# Designing a minibinder for nucleoid-associated protein H0X64_09110

The target is the bacterial nucleoid-associated protein H0X64_09110: MADFMKILQQAQEMQGRIEKMQQDLEAITVHGSAGGGLVTVEANGKGTVTRVKIDPSVVKGDDVEMLEDLVQVAVAEAQKKAQEEQQREMGKAAGGLPLPFNLPF

The starting binder is: SEELFELFEELLELLEENKDDEELREMIELAAILVVIAIERGDDDEKAIELIKKLIEIIKEIARGGKEELIEEFEEAVIELFREIFNNS

Predicted complex (target, then binder):
Amino acid sequence: MADFMKILQQAQEMQGRIEKMQQDLEAITVHGSAGGGLVTVEANGKGTVTRVKIDPSVVKGDDVEMLEDLVQVAVAEAQKKAQEEQQREMGKAAGGLPLPFNLPF
Amino acid sequence: SEELFELFEELLELLEENKDDEELREMIELAAILVVIAIERGDDDEKAIELIKKLIEIIKEIARGGKEELIEEFEEAVIELFREIFNNS
């Protein structure tokens, strides 16, 4: 039926937009840091941590608790930035659909 | 999953039964689109299925002469279903 084909086409278009969003998020790099740069973290837009850099001075100090705190802060910042990118990219994906209401992005 | 296909068939029946109500037809079509996407992603998530059943029940209530507040419930359920389908990546 024509309605069935319309629904299939719209579903394929929506999935295509979501796939592009996922690709765009993977290509985005966000950064988190702590201790004025003693620990830095890179993540992609999906929130996957891709790199951690630790200044040797934090390791030499033998303060493991401080190092753990710095890593936690740097990761949290990177993940917050990834969430902001996700929200922005979701708005682009949803903005091309004829929805009867606004999505909360 | 077989349950998602059954829900999709039910939405197609509702679409034919309500083809002359443009607003309700658009709501049914949106729900059907989301079910097709769930099928294609292989999403057997119980929460997604519960949300789809909720959407169908709301559509049926509106078709019986339901209240405007049911439209807001439909919108909230669609938003929740959208998040369930697309936040599993």

All structures and binding outcomes here are computed predictions, not laboratory measurements.

## Ile79→Thr

Problem: Binder Ile79, in helix 4, has no reliable contacts, since the starting design cannot be placed confidently. Would Ile79→Thr change binding?

Solution: Yes, predicted binding strengthens, and this design becomes the baseline for comparison. Thr79 only grazes target Pro104, which hardly explains the gain.

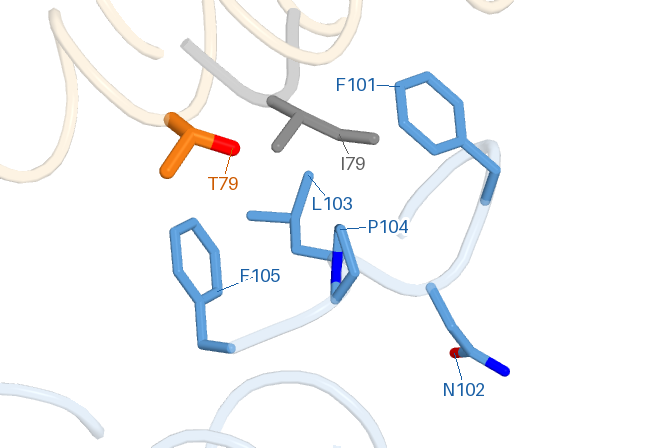
Ile79→Thr near target Leu103, Pro104 and Phe105, with the old side chain gray, the new orange and target residues blue. The close-ups each come from a single predicted structure, whose polar contacts are dashed; some don't hold up in repeat predictions, and the text doesn't count them.

## Phe82→Ile + Phe86→Met + Asn87→Met + Ser89→Pro

Problem: In helix 4, Phe82 meets target Ile18, Met90, Leu103 and Phe105, Phe86 meets target Ile18, and Asn87 brushes target Gln22. Ser89 has no lasting partner. Would these substitutions strengthen the grip?

Solution: Yes, modelled binding strengthens greatly, giving a new baseline. Ile82 meets target Leu97, Leu99 and Leu103. Met86 covers target Ile18, Met21, Met90 and Ala93, keeping a backbone hydrogen bond to target Gln22, while Met87 reaches target Gln86 and Met90. Flexible nonpolar chains may suit this hydrophobic surface, though no substitution is isolated.

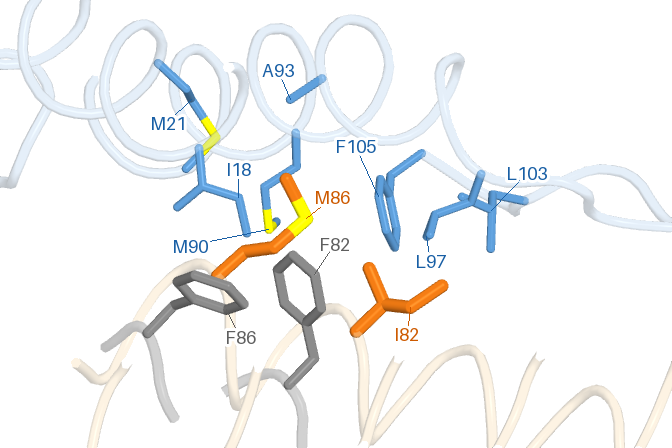
Phe86→Met + Phe82→Ile among target Ile18, Met21, Met90 and Leu97.

## Gly66→Glu

Problem: Gly66 lies in a binder loop without steady target contact. True or false: Gly66→Glu weakens binding.

Solution: False; predicted binding barely shifts, and the baseline stays. Glu66 also finds no partner, probably because it lies outside the interface.

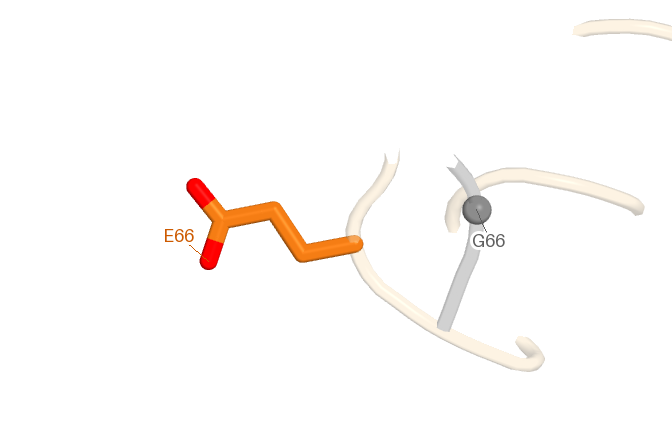
Gly66→Glu, with no target residue near enough to draw.

## Leu12→Ile + Ile33→Leu + Ile37→Leu + Met86→Phe

Problem: Leu12 in helix 1 skims target Phe4 and Ile7. In helix 2, Ile33 and Ile37 share target Ala11, while Met86 covers the target's Met90 patch. Would this design bind differently?

Solution: No, essentially no differently in the prediction, so the baseline holds. Phe86 adds target Met14 and Ala94, but Glu29 loses its salt bridge to target Lys6 and Leu34 leaves target Leu97. Gains and losses may cancel.

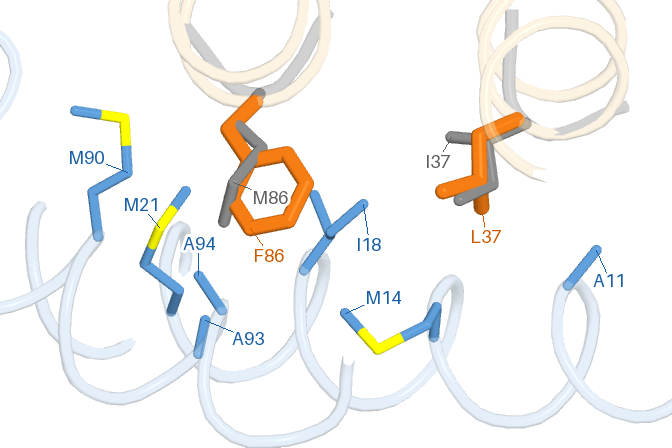
Met86→Phe + Ile37→Leu beside target Ala11, Met14, Ile18 and Met90.

## Leu34→Phe + Val36→Ile + Arg41→Lys + Met86→Tyr

Problem: Leu34 touches target Leu97, Val36 touches target Leu8 and Ala11, and Arg41 and Met86 share target Ile18. Would these substitutions tighten the grip?

Solution: No, the predicted grip weakens sharply, and the baseline stands. The binder can no longer be placed reliably. Added bulk, or a hydroxyl in a nonpolar patch, may spoil the fit.

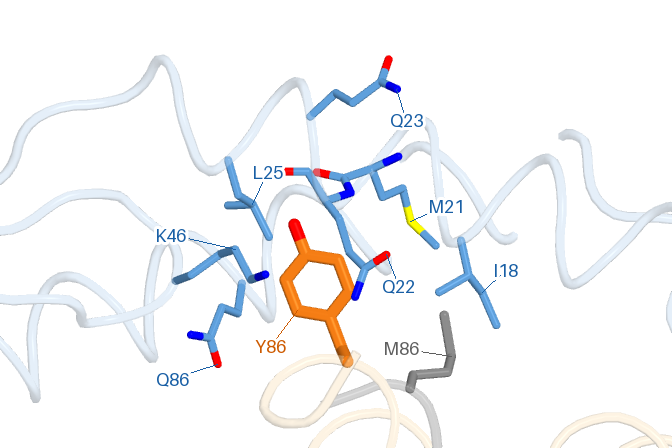
Met86→Tyr with target Ile18, Met21 and Gln22.

## Leu12→Met + Glu40→Leu + Val78→Ala

Problem: Leu12 grazes target Phe4 and Ile7, Glu40 grazes target Ala11 and Gln15, and Val78 rests against target Phe101. True or false: this design binds more weakly.

Solution: False, it is predicted to bind more strongly and becomes the baseline. Met12 settles against target Phe4 and Ile7, Leu40 meets target Gln12, and Leu30 joins Ala78 at target Phe101. Together these may outweigh Ile82 losing target Leu99 and Leu103.

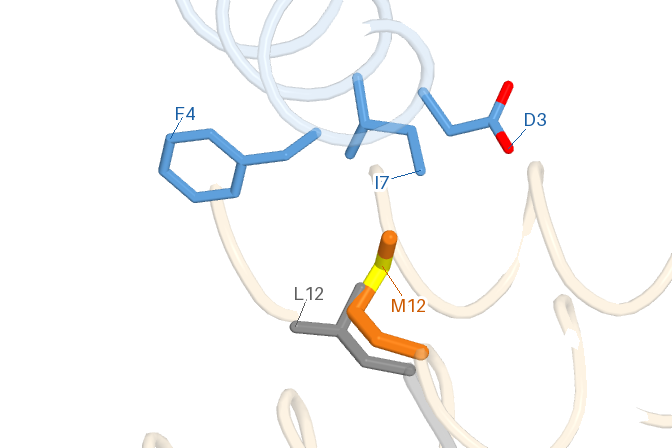
Leu12→Met beside target Asp3, Phe4 and Ile7.

## Glu29→Ile

Problem: Glu29 in helix 2 sits near target Asp3, another negative charge. Would Glu29→Ile alter binding?

Solution: No, computed binding is about the same, and the baseline remains. Ile29 contacts target Ile7, and Arg25 forms a salt bridge with target Asp3. These seemingly favorable contacts leave the flat result unexplained.

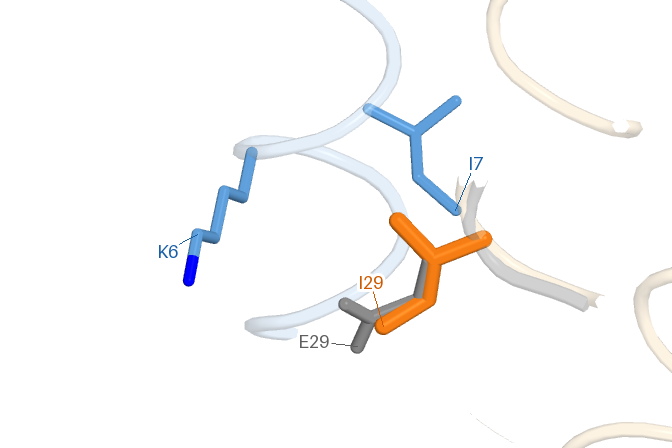
Glu29→Ile next to target Lys6 and Ile7.

## Leu15→Val + Glu26→Arg + Leu30→Tyr + Leu40→Tyr

Problem: Leu15 contacts target Asp3, Glu26 brushes target Pro100, Leu30 meets target Leu99 and Phe101, and Leu40 meets target Gln12. Would replacing them strengthen binding?

Solution: No, modelled binding is far weaker, so the design is dropped. The binder shifts, Tyr30 meets target Met14, Leu99 and Leu103, and the other new residues lack steady partners. Tyrosine may be too bulky for Leu30's seat, though any of the substitutions could contribute.

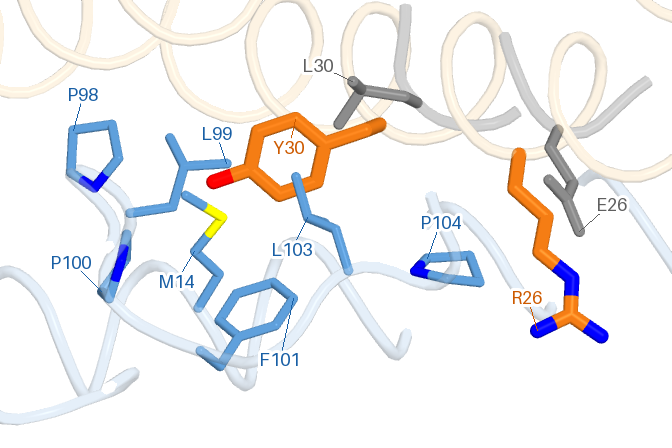
Leu30→Tyr + Glu26→Arg near target Met14, Leu99, Pro100 and Leu103.

## Phe8→Tyr + Leu15→Ala + Ile82→Val + Met87→Ile

Problem: Phe8 touches target Phe4, Leu15 target Asp3, Ile82 target Leu97, and Met87 target Gln86 and Met90. True or false: these substitutions make a weaker binder.

Solution: True, it is predicted to be much weaker, and the baseline stays. No dependable arrangement emerges. Shortening nonpolar chains in both helix 1 and helix 4 may remove too much support.

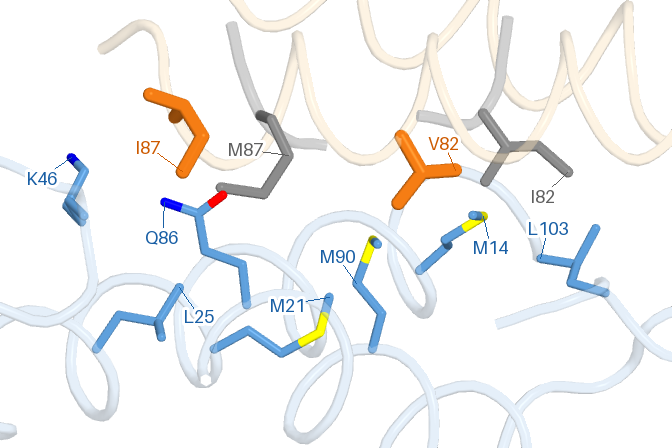
Met87→Ile + Ile82→Val with target Leu25, Gln86, Met90 and Leu103.

## Arg83→Gln

Problem: Arg83 in helix 4 lies against target Met90 and Phe105. Would Arg83→Gln leave the binder binding any differently?

Solution: No, expected binding hardly changes, and the baseline keeps arginine. Gln83 retains only target Phe105, suggesting that the charge and the lost contact matter little.

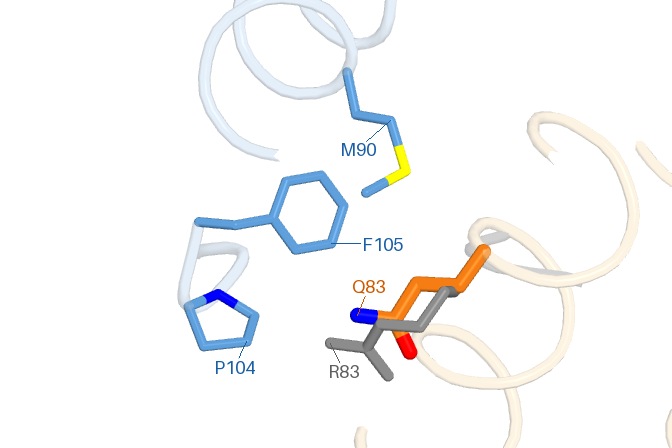
Arg83→Gln beside target Met90, Pro104 and Phe105.

## Phe8→Leu

Problem: Phe8 in helix 1 rests against target Phe4. Would Phe8→Leu strengthen the grip?

Solution: No, predicted binding stays roughly where it was, as does the baseline. Leu8 only skims target Phe4, so an aromatic ring seems dispensable here.

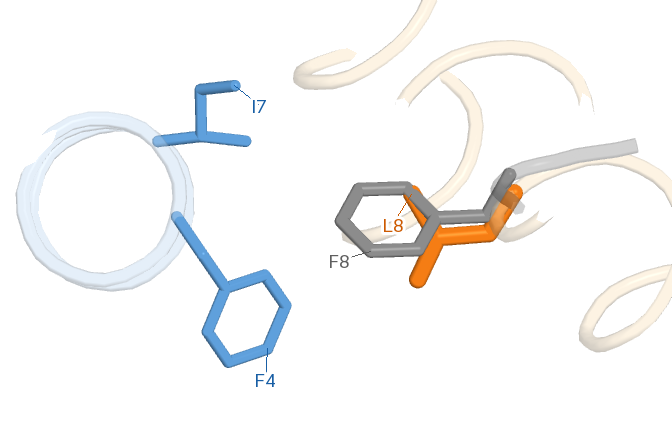
Phe8→Leu near target Phe4 and Ile7.

## Phe8→Thr + Ile33→Val + Leu34→Phe + Arg41→Tyr

Problem: Phe8 meets target Phe4, Ile33 spans target Ile7, Gln10, Ala11 and Pro98, Leu34 meets target Leu97, and Arg41 grazes target Gln15. True or false: this design binds more weakly.

Solution: True, computed binding weakens, and the baseline holds. Tyr41 settles against target Gln15, but Val33 and Phe34 trade target Pro98 and Leu97 for target Met14. Helix 1 also loses target Asp3, Phe4 and Ile7, plausibly a costly release.

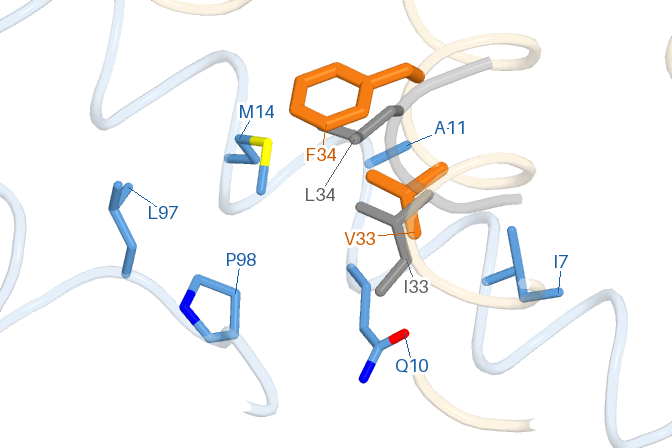
Ile33→Val + Leu34→Phe among target Ala11, Met14, Leu97 and Pro98.

## Leu15→His + Glu26→Leu + Arg83→Phe

Problem: Leu15 touches target Asp3, Glu26 skims target Pro100, and Arg83 meets target Met90 and Phe105. Would this design bind differently?

Solution: Yes, more weakly in the prediction, so it is set aside. His15 and Leu26 keep the old contacts, but Phe83 loses target Phe105 and Met12 loses target Phe4. Those losses may account for the decline.

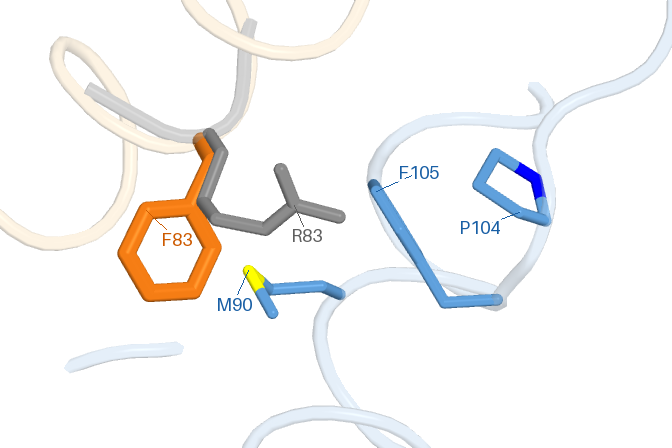
Arg83→Phe with target Met90, Pro104 and Phe105.

## Phe8→Ile + Glu26→Tyr + Phe74→Val + Glu75→Val

Problem: Phe8 meets target Phe4, Glu26 brushes target Pro100, and Phe74 and Glu75 in helix 4 share target Phe101. Would these substitutions strengthen the grip?

Solution: No, the modelled grip weakens, and the baseline stands. Tyr26 rests against target Pro100, and Ile8 and Val75 keep their partners, but Val74 and Ala78 lose target Phe101. Valine at 74 may be too short to enclose that ring.

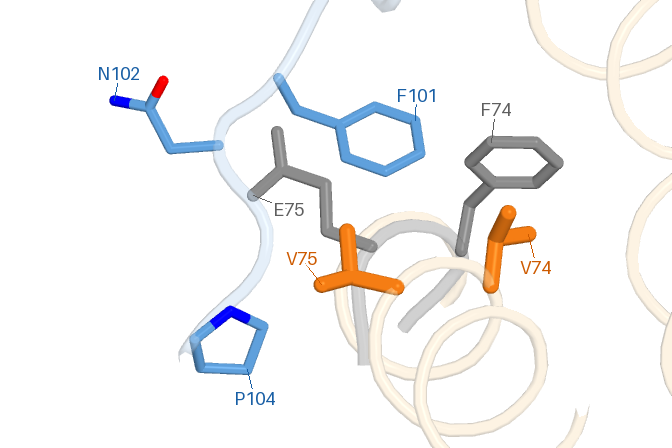
Glu75→Val + Phe74→Val near target Phe101, Asn102 and Pro104.

## Glu13→Arg + Met27→Tyr + Glu29→Ile + Phe74→Tyr

Problem: Glu13 and Met27 lack steady target partners, Glu29 lies near target Asp3, and Phe74 touches target Phe101. True or false: these substitutions weaken binding.

Solution: False, predicted binding strengthens, making this the baseline. Tyr27 and Glu26 engage target Pro100, Leu30 gains target Leu97, and Tyr74 keeps target Phe101. Arg13 has no partner. Arg25 pairs with target Asp3, but that brings no clear gain with Glu29→Ile alone, so fuller packing around the target loop seems the likelier reason.

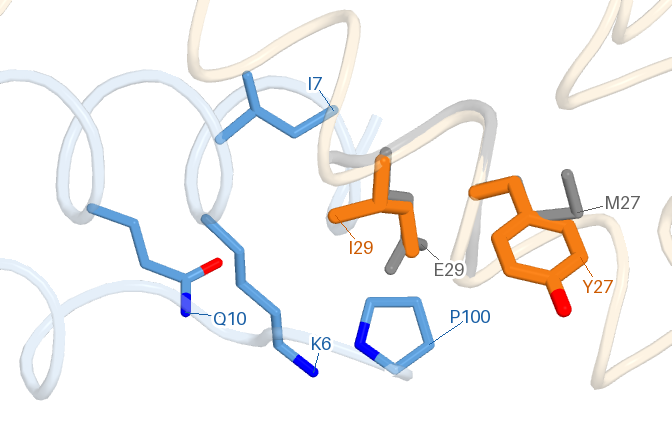
Glu29→Ile + Met27→Tyr beside target Lys6, Ile7 and Pro100.

## Glu26→Asn + Ile33→Thr + Val36→Ala + Ala78→Arg

Problem: Glu26 meets target Pro100, Ile33 reaches from target Ile7 to Pro98, Val36 meets target Leu8 and Ala11, and Ala78 meets target Phe101. Would replacing them change binding?

Solution: Yes, computed binding is far weaker, and the baseline remains. Thr33 loses target Ile7 and Pro98, Ala36 loses target Leu8, and Arg78 finds no partner. Smaller or more polar chains probably serve these hydrophobic surfaces poorly.

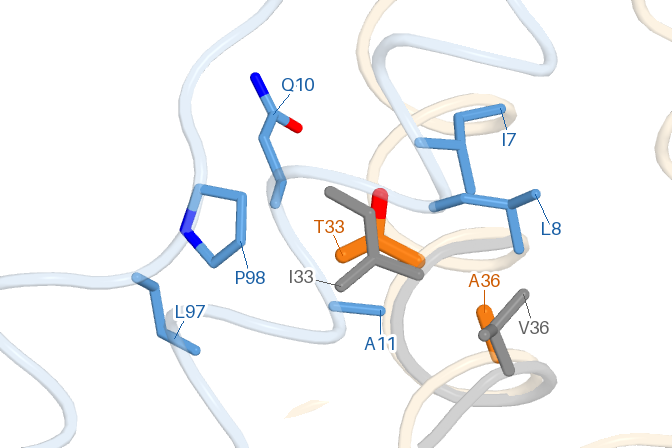
Ile33→Thr + Val36→Ala among target Ile7, Leu8, Ala11 and Pro98.

## Glu26→Ala

Problem: Glu26 in helix 2 lies against target Pro100. Would Glu26→Ala strengthen binding?

Solution: No, predicted binding stays about level, and the baseline keeps glutamate. Ala26 still contacts target Pro100, suggesting that the acidic group is unnecessary.

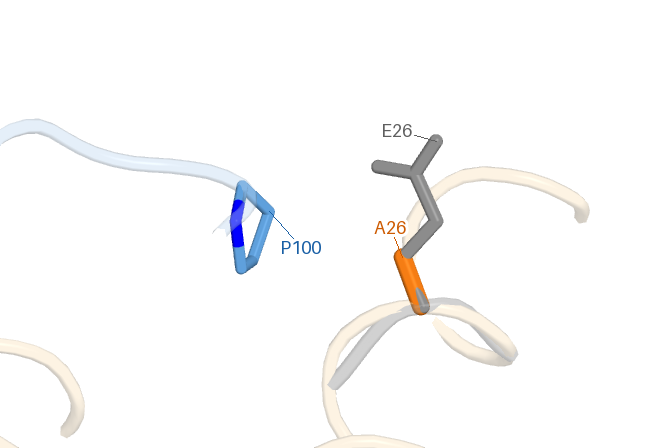
Glu26→Ala next to target Pro100.

## Glu26→Ala + Val36→Ile + Arg83→Lys

Problem: Glu26 touches target Pro100, Val36 target Leu8 and Ala11, and Arg83 target Met90 and Phe105. True or false: this design is a weaker binder.

Solution: True, modelled binding falls steeply, and the design is dropped. The binder sits differently, with Ala26 at target Gln12, Ile36 at target Met90 and Lys83 unpartnered. Since Glu26→Ala and Arg83→Gln are each tolerated alone, crowding at position 36 is a plausible but unproven cause.

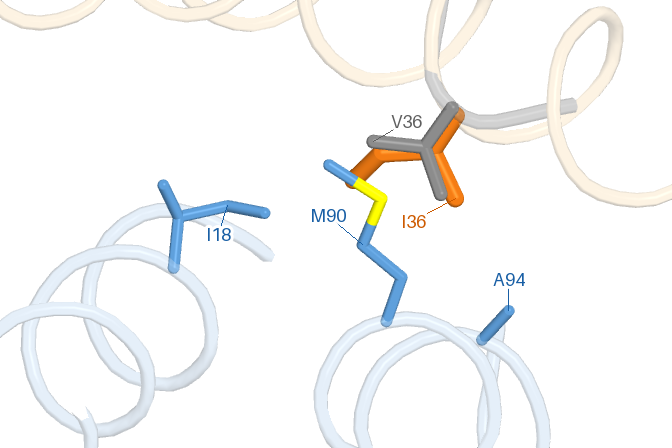
Val36→Ile near target Ile18, Met90 and Ala94, with the old binder laid onto the new pose.

## Phe8→Tyr + Ala32→Ile + Ile37→Val + Ala78→Val

Problem: Phe8 contacts target Phe4, Ala32 target Ile7, Ile37 target Ala11 and Met14, and Ala78 target Phe101. Would this design bind differently?

Solution: Yes, far more weakly by prediction, so the baseline stays. The substituted positions keep their partners, but Met12 and Leu15 lose theirs. Extra bulk at 8 or 32 may push helix 1 off the target.

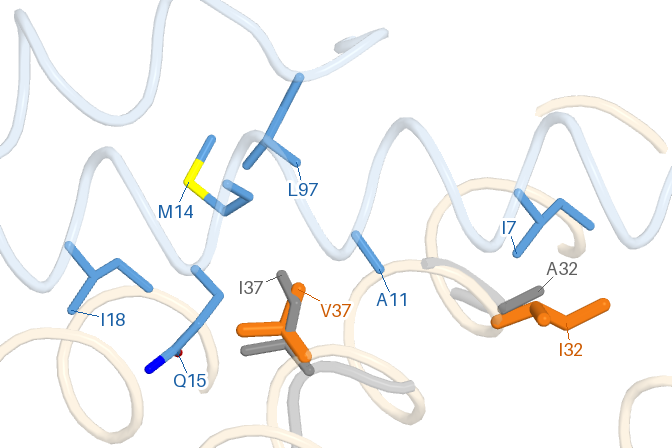
Ile37→Val + Ala32→Ile beside target Ile7, Ala11 and Met14.

## What this target wants from a binder

The best design, predicted to bind far more strongly than the start, carries Leu12→Met + Glu13→Arg + Met27→Tyr + Glu29→Ile + Glu40→Leu + Phe74→Tyr + Val78→Ala + Ile79→Thr + Phe82→Ile + Phe86→Met + Asn87→Met + Ser89→Pro.

Its sequence is: SEELFELFEELMRLLEENKDDEELREYIILAAILVVIAILRGDDDEKAIELIKKLIEIIKEIARGGKEELIEEYEEAATELIREIMMNP

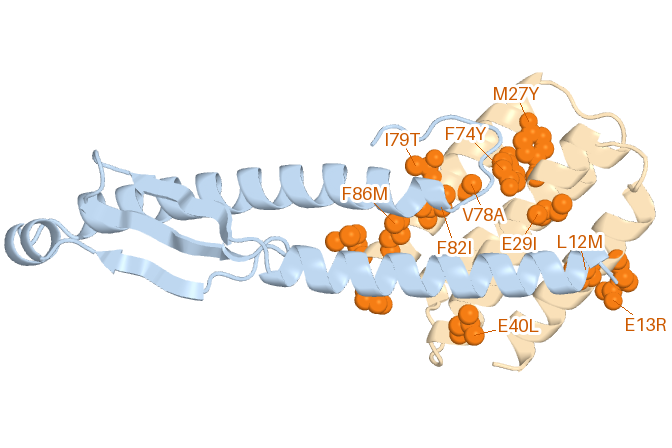
The final complex, with the target pale blue, the binder pale orange and side chains that differ from the start as orange spheres.

The predictions favor a broad, mostly hydrophobic interface. Along the target helix from Asp3 to Met14, they favor substantial nonpolar chains at binder positions 8, 12, 15, 33, 37 and 40, with compact Ala32 and Val36. Around the target loop from Leu97 to Phe105, they favor binder Leu30, Leu34 and Ile82, aromatic rings at 27 and 74, small Ala78, and Thr79, the only substitution to help on its own. On the patch around target Ile18, Met21 and Met90, they favor large nonpolar chains such as binder Met86 and Met87. Charge at binder positions 26 and 83 appears optional.

The predictions disfavor designs that add bulk at binder positions 30, 32, 34 or 36, shrink 15, 33 or 74, or place arginine at 78. These warnings come from combined substitutions, so each position's share remains uncertain.